# Mutating a minibinder against YtxJ

The target was the bacterial bacillithiol system redox-active protein YtxJ.

Target sequence: MFWSKQKKSDFNWNYLKSIDDFNSAVEASFSADILLFKHSTRCSISTLAKSRIENSWKTSLSIKPYLIDVLNFREISNEIAHRFDVVHESPQVLVISSNKCLGYLSHSAIEMDEIEVIING

Starting minibinder sequence: NFEGLPPAFQEELAEEANALANQAEELGMSEEEYQRRLRQSFEDVFRYAEREGIDVGNLSRAEYRRLVAAALLAAAREQQ

Predicted structure:
């Protein structure tokens, strides 16, 4: 049996469950960069991507992590794609600063080191 | 059972197993469904490696990490 508990992270996602939540997250991007993570709970690559972010998260980063469950909240997923002109994919992360997309990563490209490149770039 | 694999590969497969275990806990997944999905994920990784002609005995940790992600992406695209 491989079911073992390995995670000891204080990391917590801020879940977006409405357009109002999304608008509030975008407003927060004027104070600190935000990470928008489009997650599908039925997709193994998305679960892996989620775990990789959680396990490698650095508390020294001044970026706020938000999660969108794209299966249950398609409206938010569509609004993200429309607002930032980024074709929807899942899993996908977008780094947003002051209501502008600095960059995005999809599928197997999602790694914390690559996210840091976008943040610092 | 991946005890005969290079340690770096075992670590990346264990990471996949742990990610799925956390999801299983969050979703209230039965042990049987967890084992089925885990077996499928490992089969997807080995099938992908065979199809692509990748020698899994000679990769760096970074390459194993990319292999696991690429395999799961390919499997997801096949299922659409």
């Amino acid at each position: 049996m491989f079911w073992s508990k390995q995670k000891k992270s204080d990391f917590n996602w801020n879940y977006l469950k409405s357009i109002d939540d999304f608008n509030s997250a975008v407003e927060a991007s004027f104070s600190a960069d935000i990470l928008l993570f489009k997650h599908s709970t039925r997709c193994s690559i998305s679960t892996l991507a989620k775990s990789r972010i959680e396990n490698s998260w650095k508390t020294s980063l001044s970026i706020k992590p938000y999660l969108i469950d794209v299966l249950n909240f398609r409206e938010i997923s569509n609004e993200i794609a429309h607002r930032f002109d980024v074709v929807h994919e899942s899993p996908q992360v977008l780094v947003i600063s002051s209501n502008k997309c600095l960059g995005y990563l999809s599928h197997s490209a999602i790694e914390m080191d690559e996210i840091e490149v976008i943040i610092n770039g | 059972n991946f005890e005969g694999l290079p340690p770096a590969f075992q670590e990346e497969l264990a990471e996949e197993a742990n990610a799925l275990a956390n999801q299983a806990e969050e979703l209230g997944m039965s042990e049987e469904e967890y084992q089925r999905r885990l077996r499928q994920s490992f089969e997807d990784v080995f099938r992908y490696a065979e199809r692509e002609g990748i020698d899994v005995g000679n990769l760096s940790r970074a390459e194993y990490r990319r292999l696991v992600a690429a395999a799961l992406l390919a499997a997801a695209r096949e299922q659409q």

Nothing was measured in the lab; every structure and every effect on binding is a model's prediction.

1. p.Asn18Ser vs. the reference, initially the starting binder: predicted to be weaker. Asn18, in the binder's first helix, had formed a hydrogen bond with target Ser4. Serine is also polar but shorter, so it may have failed to reach that partner. The variant could not be placed reliably on the target, and asparagine stayed.

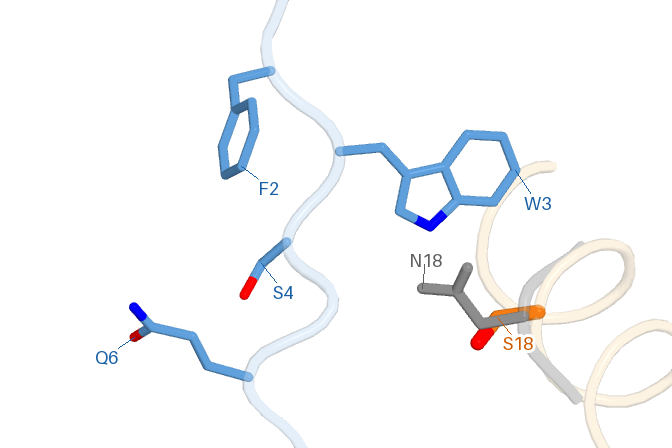
Binder p.Asn18Ser near target Phe2, Trp3, Ser4 and Gln6, with the old side chain gray, the new one orange and target residues blue. Dashes in these pictures mark polar contacts in a single prediction; the discussion ignores those that don't recur across predictions.

2. The p.Gln23Ser variant was predicted to bind the target worse than the reference. From the first helix, binder Gln23 had rested against target Thr47 and hydrogen-bonded to both that residue and the backbone of target Thr41. The serine design had no dependable binding geometry. Glutamine's length, with an amide that both donates and accepts hydrogen bonds, probably suited this bridging role, and it was retained.

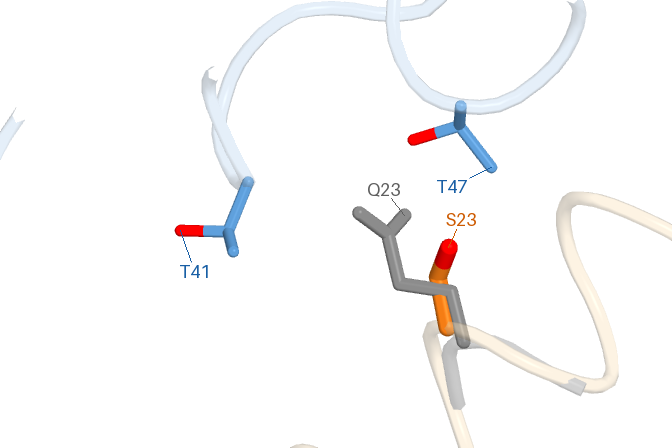
Binder p.Gln23Ser, overlaid on the reference pose, with target Thr41 and Thr47.

3. Here's the takeaway for p.Arg65Thr: predicted binding deteriorated. Arg65, in the binder's third helix, had lain against target Arg52 and Glu111, making a backbone hydrogen bond with the former and a salt bridge with the latter. Threonine would avoid bringing two positive charges together, but it cannot form the salt bridge, which may have mattered more. Its pose was uncertain, and the reference stood.

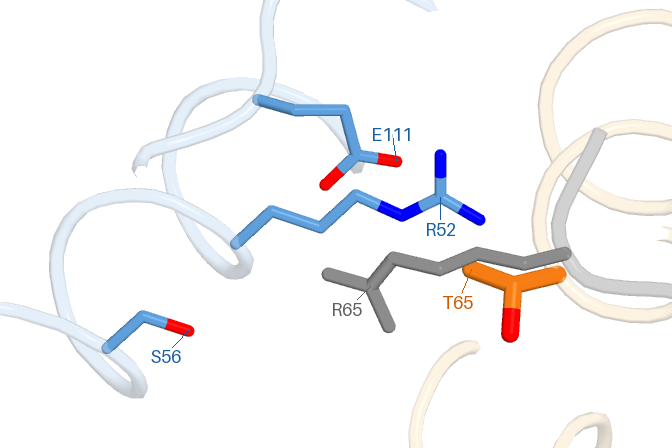
Binder p.Arg65Thr, overlaid on the reference pose, with target Arg52, Ser56 and Glu111.

4. p.Glu15Trp with p.Ser41Asp vs. the reference: weaker in the prediction. Binder Glu15, in the first helix, had only grazed target Arg52 and Asn55, while binder Ser41, in the second, had brushed target Ser44. A bulky ring in place of an acid near arginine could be unfavorable, as could a new charge at the interface. With no clear pose, the two effects could not be separated, and neither mutation was kept.

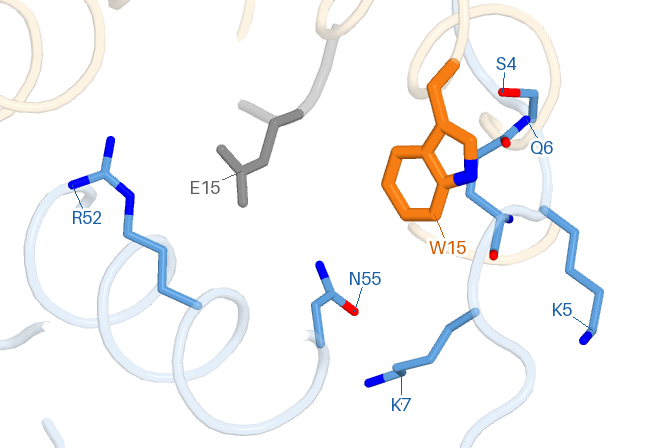
Binder p.Glu15Trp, overlaid on the reference pose, with target Ser4 to Lys7, Arg52 and Asn55.

5. The variant combining p.Glu15Gly and p.Glu16Ala was computed to bind worse than the reference. Both binder glutamates had made only glancing contact, Glu15 with target Arg52 and Asn55, and Glu16 with target Ser44 and Leu48. Those contacts explain little, and no trustworthy complex emerged. Glycine's flexibility may have loosened the first helix, although it was not tested alone. Both mutations were dropped.

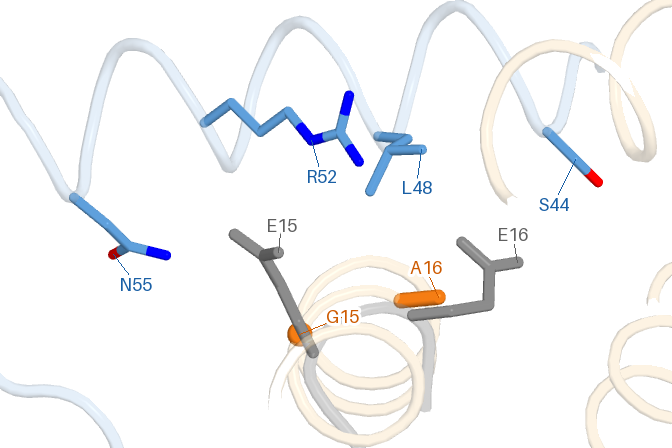
Binder p.Glu15Gly and p.Glu16Ala with target Ser44, Leu48, Arg52 and Asn55.

6. The takeaway for p.Ala70Glu: predicted binding improved greatly. Ala70, in the binder's third helix, had made no consistent contact with the target. Glutamate reached Ser108 in a target loop, settling against it and forming a hydrogen bond. The longer side chain apparently spanned a gap that alanine could not, and a carboxylate is a good partner for a serine hydroxyl. This design became the reference.

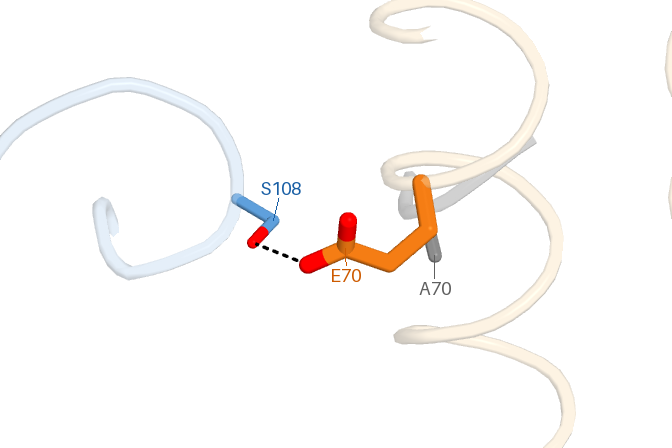
Binder p.Ala70Glu with target Ser108.

7. p.Glu31His with p.Glu70Met vs. the new reference: predicted to be far weaker. Binder Glu31, in the second helix, had no regular partner in that reference, whereas binder Glu70 touched and hydrogen-bonded to target Ser108. Methionine offers length without the carboxylate, so losing that bond is a plausible cause. The variant's placement was unresolved, however, and the histidine may have contributed. Both glutamates stayed.

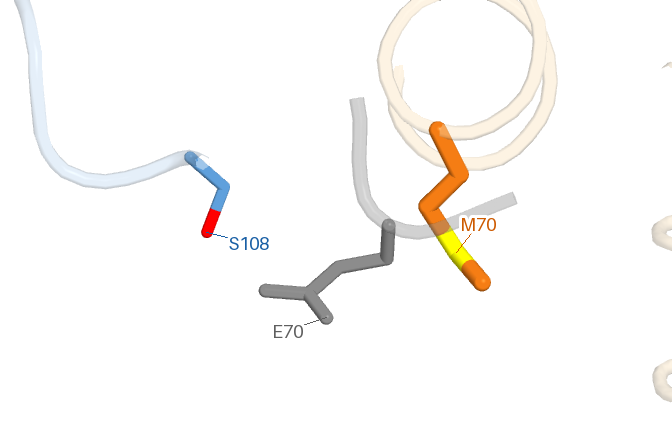
Binder p.Glu70Met, overlaid on the reference pose, with target Ser108.

8. The p.Arg77Tyr variant was expected to bind far worse than the reference. Arg77, late in the binder's third helix, had only skimmed target His107, and the tyrosine design gave no reliable arrangement. So faint a contact does not account for so large a loss. Arginine's charge or flexibility may have mattered in some less direct way, and the mutation was discarded.

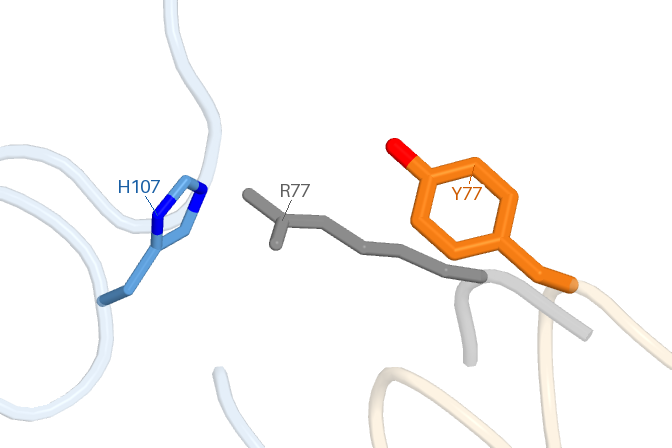
Binder p.Arg77Tyr with target His107.

9. Here's the takeaway for p.Phe2Tyr with p.Glu12Ala: modelled binding improved. Binder Phe2, in a loop, had leaned on target Met1, and binder Glu12, in the first helix, had formed a salt bridge with target Arg52. Neither replacement held a lasting contact. Meanwhile, binder Glu15 came to rest against target Arg52, and binder Arg65 lost its close packing with target Glu111 while keeping the salt bridge. Removing one acid may have freed the target arginine for another, but neither mutation can be credited alone. Both entered the reference.

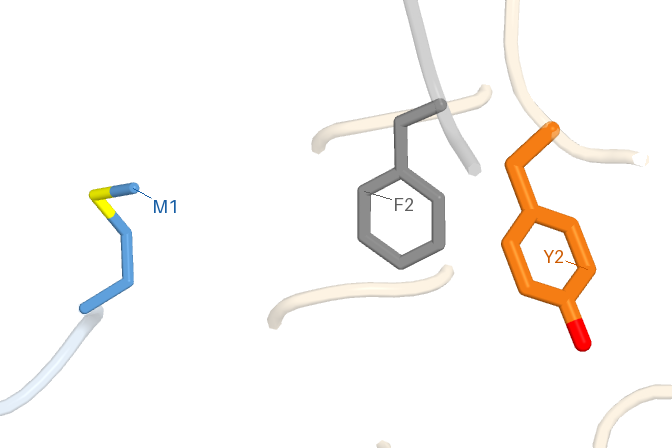
Binder p.Phe2Tyr with target Met1.

10. p.Leu73Gln vs. the updated reference: far weaker, by prediction. Leu73, in the binder's third helix, had sat against target His107. A histidine ring offers a flat surface for a nonpolar side chain to cover, and glutamine's water-loving amide was probably a poor substitute. The model could not position the variant with confidence, and leucine remained.

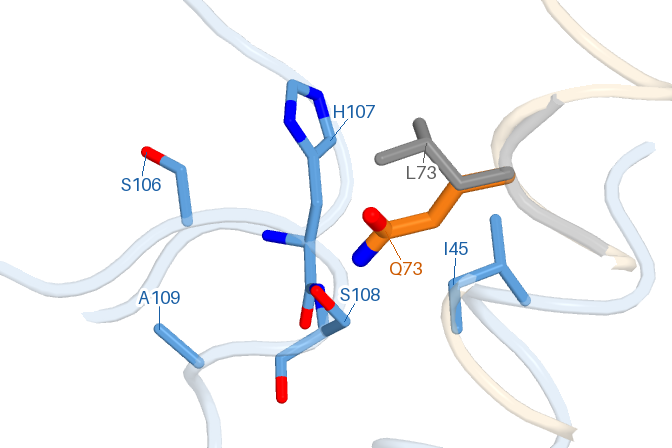
Binder p.Leu73Gln, overlaid on the reference pose, with target Ile45 and Ser106 to Ala109.

11. The p.Arg77Tyr variant, this time built on the reference from design 9, was predicted to bind far worse. Binder Arg77 had again been in marginal contact with target His107. Here the binder adopted a different pose, with its Tyr77 against target Leu71. That nonpolar contact evidently did not compensate for leaving the earlier arrangement, so arginine was kept.

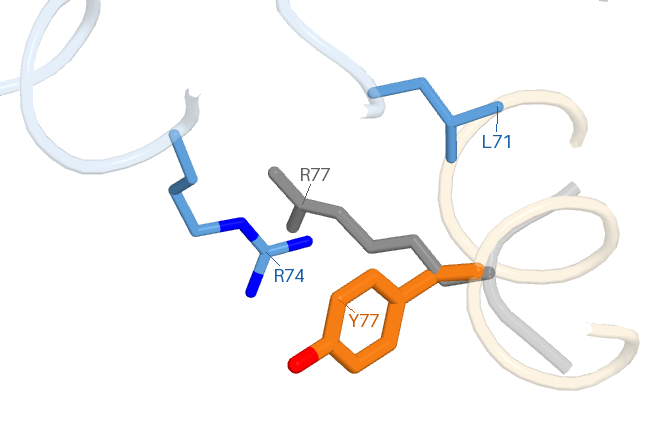
Binder p.Arg77Tyr, with the reference binder overlaid on the variant's pose, near target Leu71 and Arg74.

12. The takeaway for p.Ala69Gln: computed binding deteriorated sharply. Ala69, in the binder's third helix, had fitted against target Ser108. Where a side chain as short as alanine already meets the target, there is often little room for more. Glutamine may have crowded the target loop, though the variant's geometry was too uncertain to confirm a clash. The reference was unchanged.

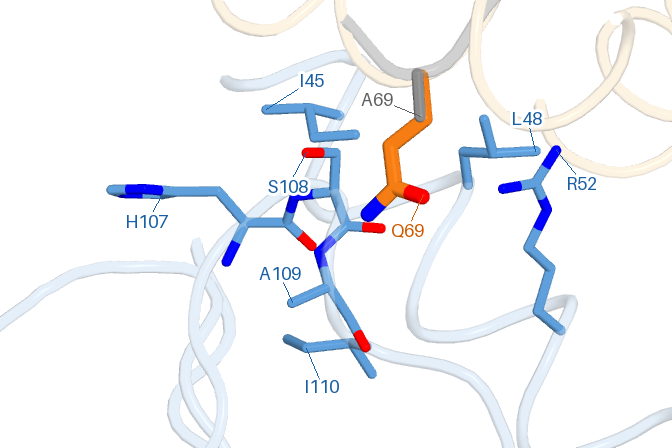
Binder p.Ala69Gln, overlaid on the reference pose, with target Ile45, Leu48, Arg52 and His107 to Ile110.

13. p.Ala14Leu vs. the reference: predicted to be weaker. Ala14, in the binder's first helix, had no stable partner on the target, and leucine only just reached target Trp3. The contacts offer no clear explanation. One possibility is that the larger nonpolar side chain remained mostly exposed, gaining little from the tryptophan. Alanine stayed.

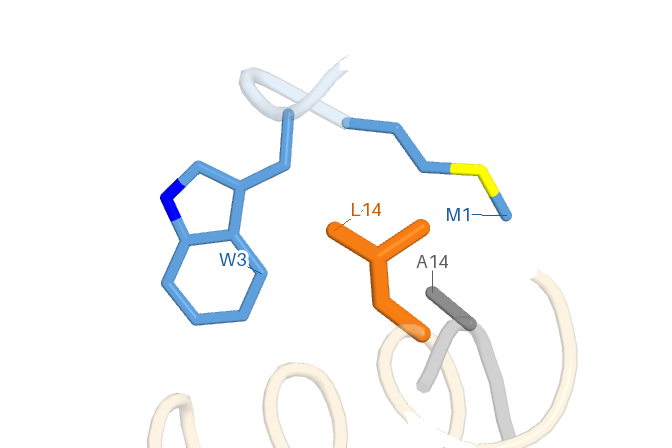
Binder p.Ala14Leu with target Met1 and Trp3.

14. The p.Leu72Asn variant bound far worse than the reference in the model. From the third helix, binder Leu72 had nestled against Ser44, Ile45 and Leu48 on a target helix. This largely hydrophobic patch suits leucine. Asparagine would probably cover less of it while burying an amide that needs polar partners. No convincing pose was found, and the mutation was dropped.

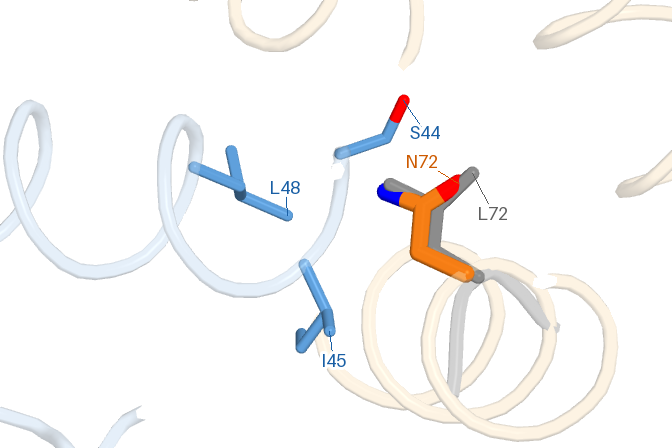
Binder p.Leu72Asn, overlaid on the reference pose, with target Ser44, Ile45 and Leu48.

15. Here's the takeaway for p.Leu27Ser: expected binding deteriorated greatly. Leu27, in the binder's first helix, had made only light contact with target Thr41, too little to explain the result, and the variant had no well-defined placement. Leucine may have helped hold the binder's own helices together, a job that small, polar serine would do poorly. The reference stood.

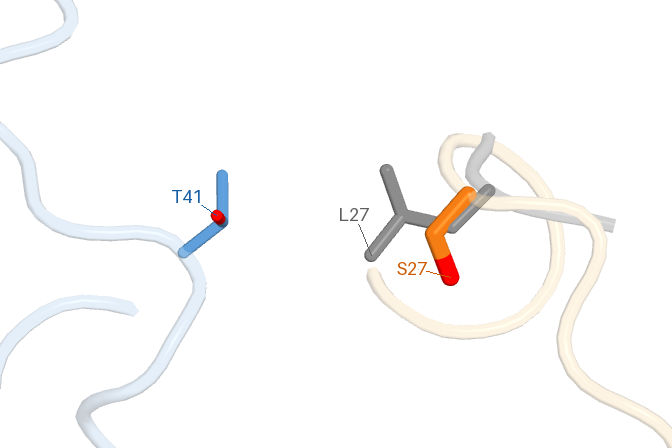
Binder p.Leu27Ser, overlaid on the reference pose, with target Thr41.

16. p.Arg65Gln with p.Arg77Lys vs. the reference: computed to be far weaker. In the third helix, binder Arg65 had retained its salt bridge with target Glu111, along with packing and a backbone hydrogen bond at target Arg52. Binder Arg77 had grazed target His107. Glutamine, like threonine earlier, removed the charge needed for the salt bridge. Yet position 77 had also been sensitive, so lysine may have contributed despite keeping its charge. The pose was unreliable, and both arginines stayed.

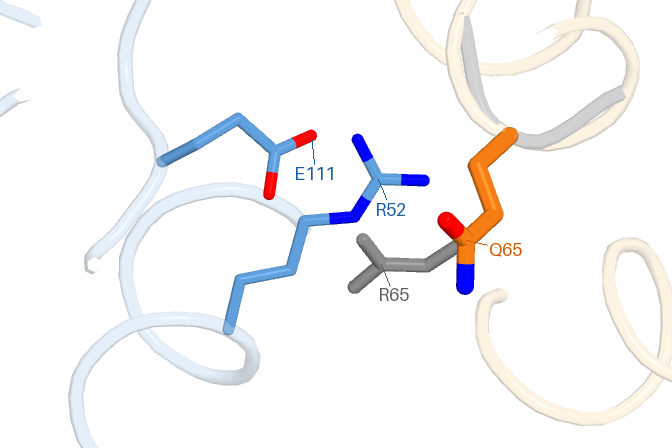
Binder p.Arg65Gln, overlaid on the reference pose, with target Arg52 and Glu111.

17. The p.Glu16Leu variant was predicted to bind the target better. Glu16, in the binder's first helix, had brushed target Ser44 and Leu48. Leucine kept only a light contact with the latter, while binder Ser41 gained a hydrogen bond to target Ser44. Replacing a charge beside the hydrophobic patch may have let the surfaces settle together. Alanine had also removed this charge in design 5, but the accompanying glycine could have masked any benefit. This design became the reference.

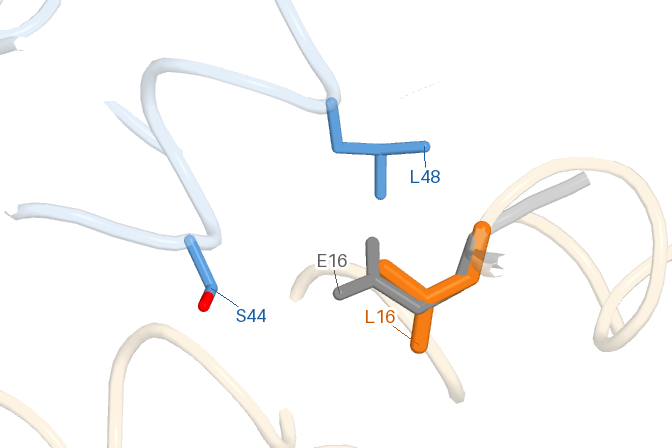
Binder p.Glu16Leu with target Ser44 and Leu48.

18. The takeaway for p.Ala19Lys with p.Leu72Val: predicted binding fell far below that of the reference. Binder Ala19, in the first helix, had tucked against target Thr47, and binder Leu72 had covered target Ser44, Ile45 and Leu48. Lysine adds bulk and charge at a close contact, while valine has less reach than leucine and is less suited to helices. Either could have been responsible, and no credible pose was available to distinguish them. Neither was kept.

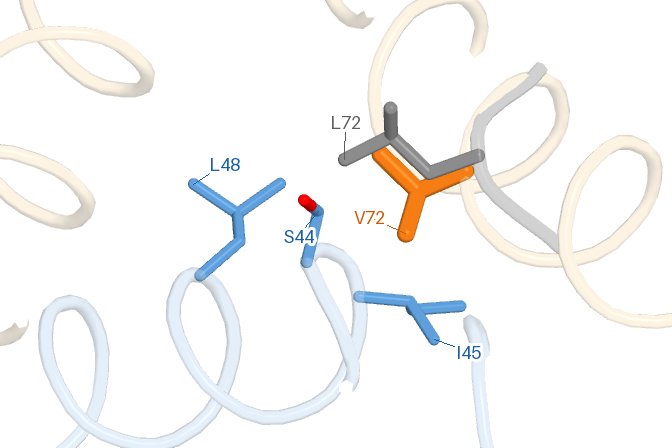
Binder p.Leu72Val, overlaid on the reference pose, with target Ser44, Ile45 and Leu48.

19. p.Ala19Asn with p.Glu70Lys vs. the reference: predicted to be far weaker. Where binder Ala19 had rested on target Thr47, asparagine hydrogen-bonded to it and pressed against target Leu48. Binder Lys70 scarcely reached target Ser108, which glutamate had contacted closely. The pose shifted: binder Gln23 gained a hydrogen bond to target Ser44 but lost those to target Thr47 and the Thr41 backbone, and binder Glu26 lost its salt bridge with target Lys50. Added bulk, charge reversal or both may have displaced the binder, and both mutations were rejected.

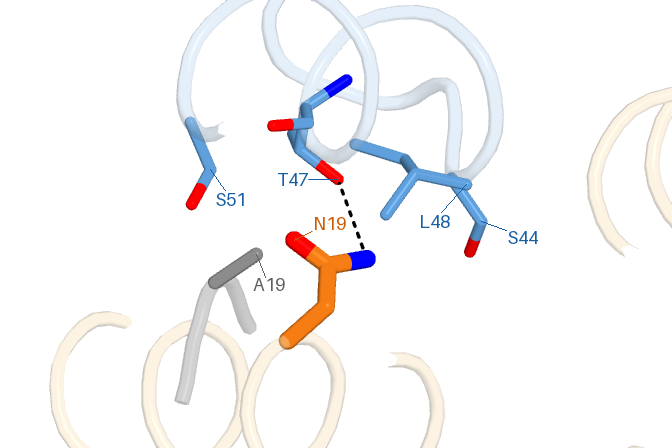
Binder p.Ala19Asn with target Ser44, Thr47, Leu48 and Ser51.

The best overall was design 17, carrying p.Phe2Tyr, p.Glu12Ala, p.Glu16Leu and p.Ala70Glu. It was predicted to bind far better than the starting binder, and its interface was modelled with confidence.

Final minibinder sequence: NYEGLPPAFQEALAELANALANQAEELGMSEEEYQRRLRQSFEDVFRYAEREGIDVGNLSRAEYRRLVAEALLAAAREQQ

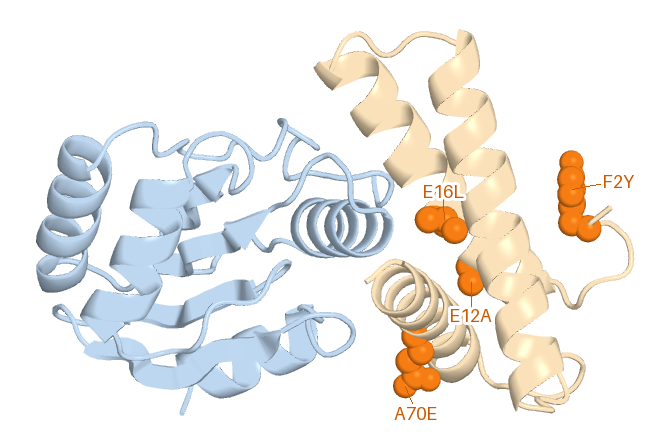
The whole final complex, with the target pale blue, the binder pale orange and side chains that differ from the start as orange spheres.

For a binder to this site on YtxJ, the predictions favor a third helix that combines nonpolar packing with well-placed polar groups. That means leucine at binder position 72 against target Ser44, Ile45 and Leu48, and leucine at 73 against target His107. Beside target Ser108, they favor small alanine at 69 and glutamate at 70. This glutamate gave the largest predicted gain, although only its packing, and not its hydrogen bond, persisted in the final model. Arginine at 65 supplies a positive partner for target Glu111.

Along the first helix, the predictions favor glutamine at 23 to bridge target Thr41 and Thr47, leucine over glutamate at 16 beside target Leu48, asparagine over serine at 18, and probably a small residue at 19. In the final model, binder Glu15 and Glu26 paired with target Arg52 and Lys50, respectively, and binder Leu20 lay against target Thr47. The second helix added hydrogen bonds from binder Arg37 to the target Thr41 backbone and from binder Ser41 to target Ser44. Those five binder positions were never tested individually.

The changes to avoid, according to the predictions, are polar replacements for binder Leu27, Leu72 and Leu73, extra bulk at Ala14 or Ala69, and loss of the charge at Arg65. Contacts alone were an incomplete guide: binder Glu12 gave up a salt bridge in a design whose predicted binding improved, whereas the predictions strongly favor keeping binder Leu27 and Arg77, which hardly met the target at all.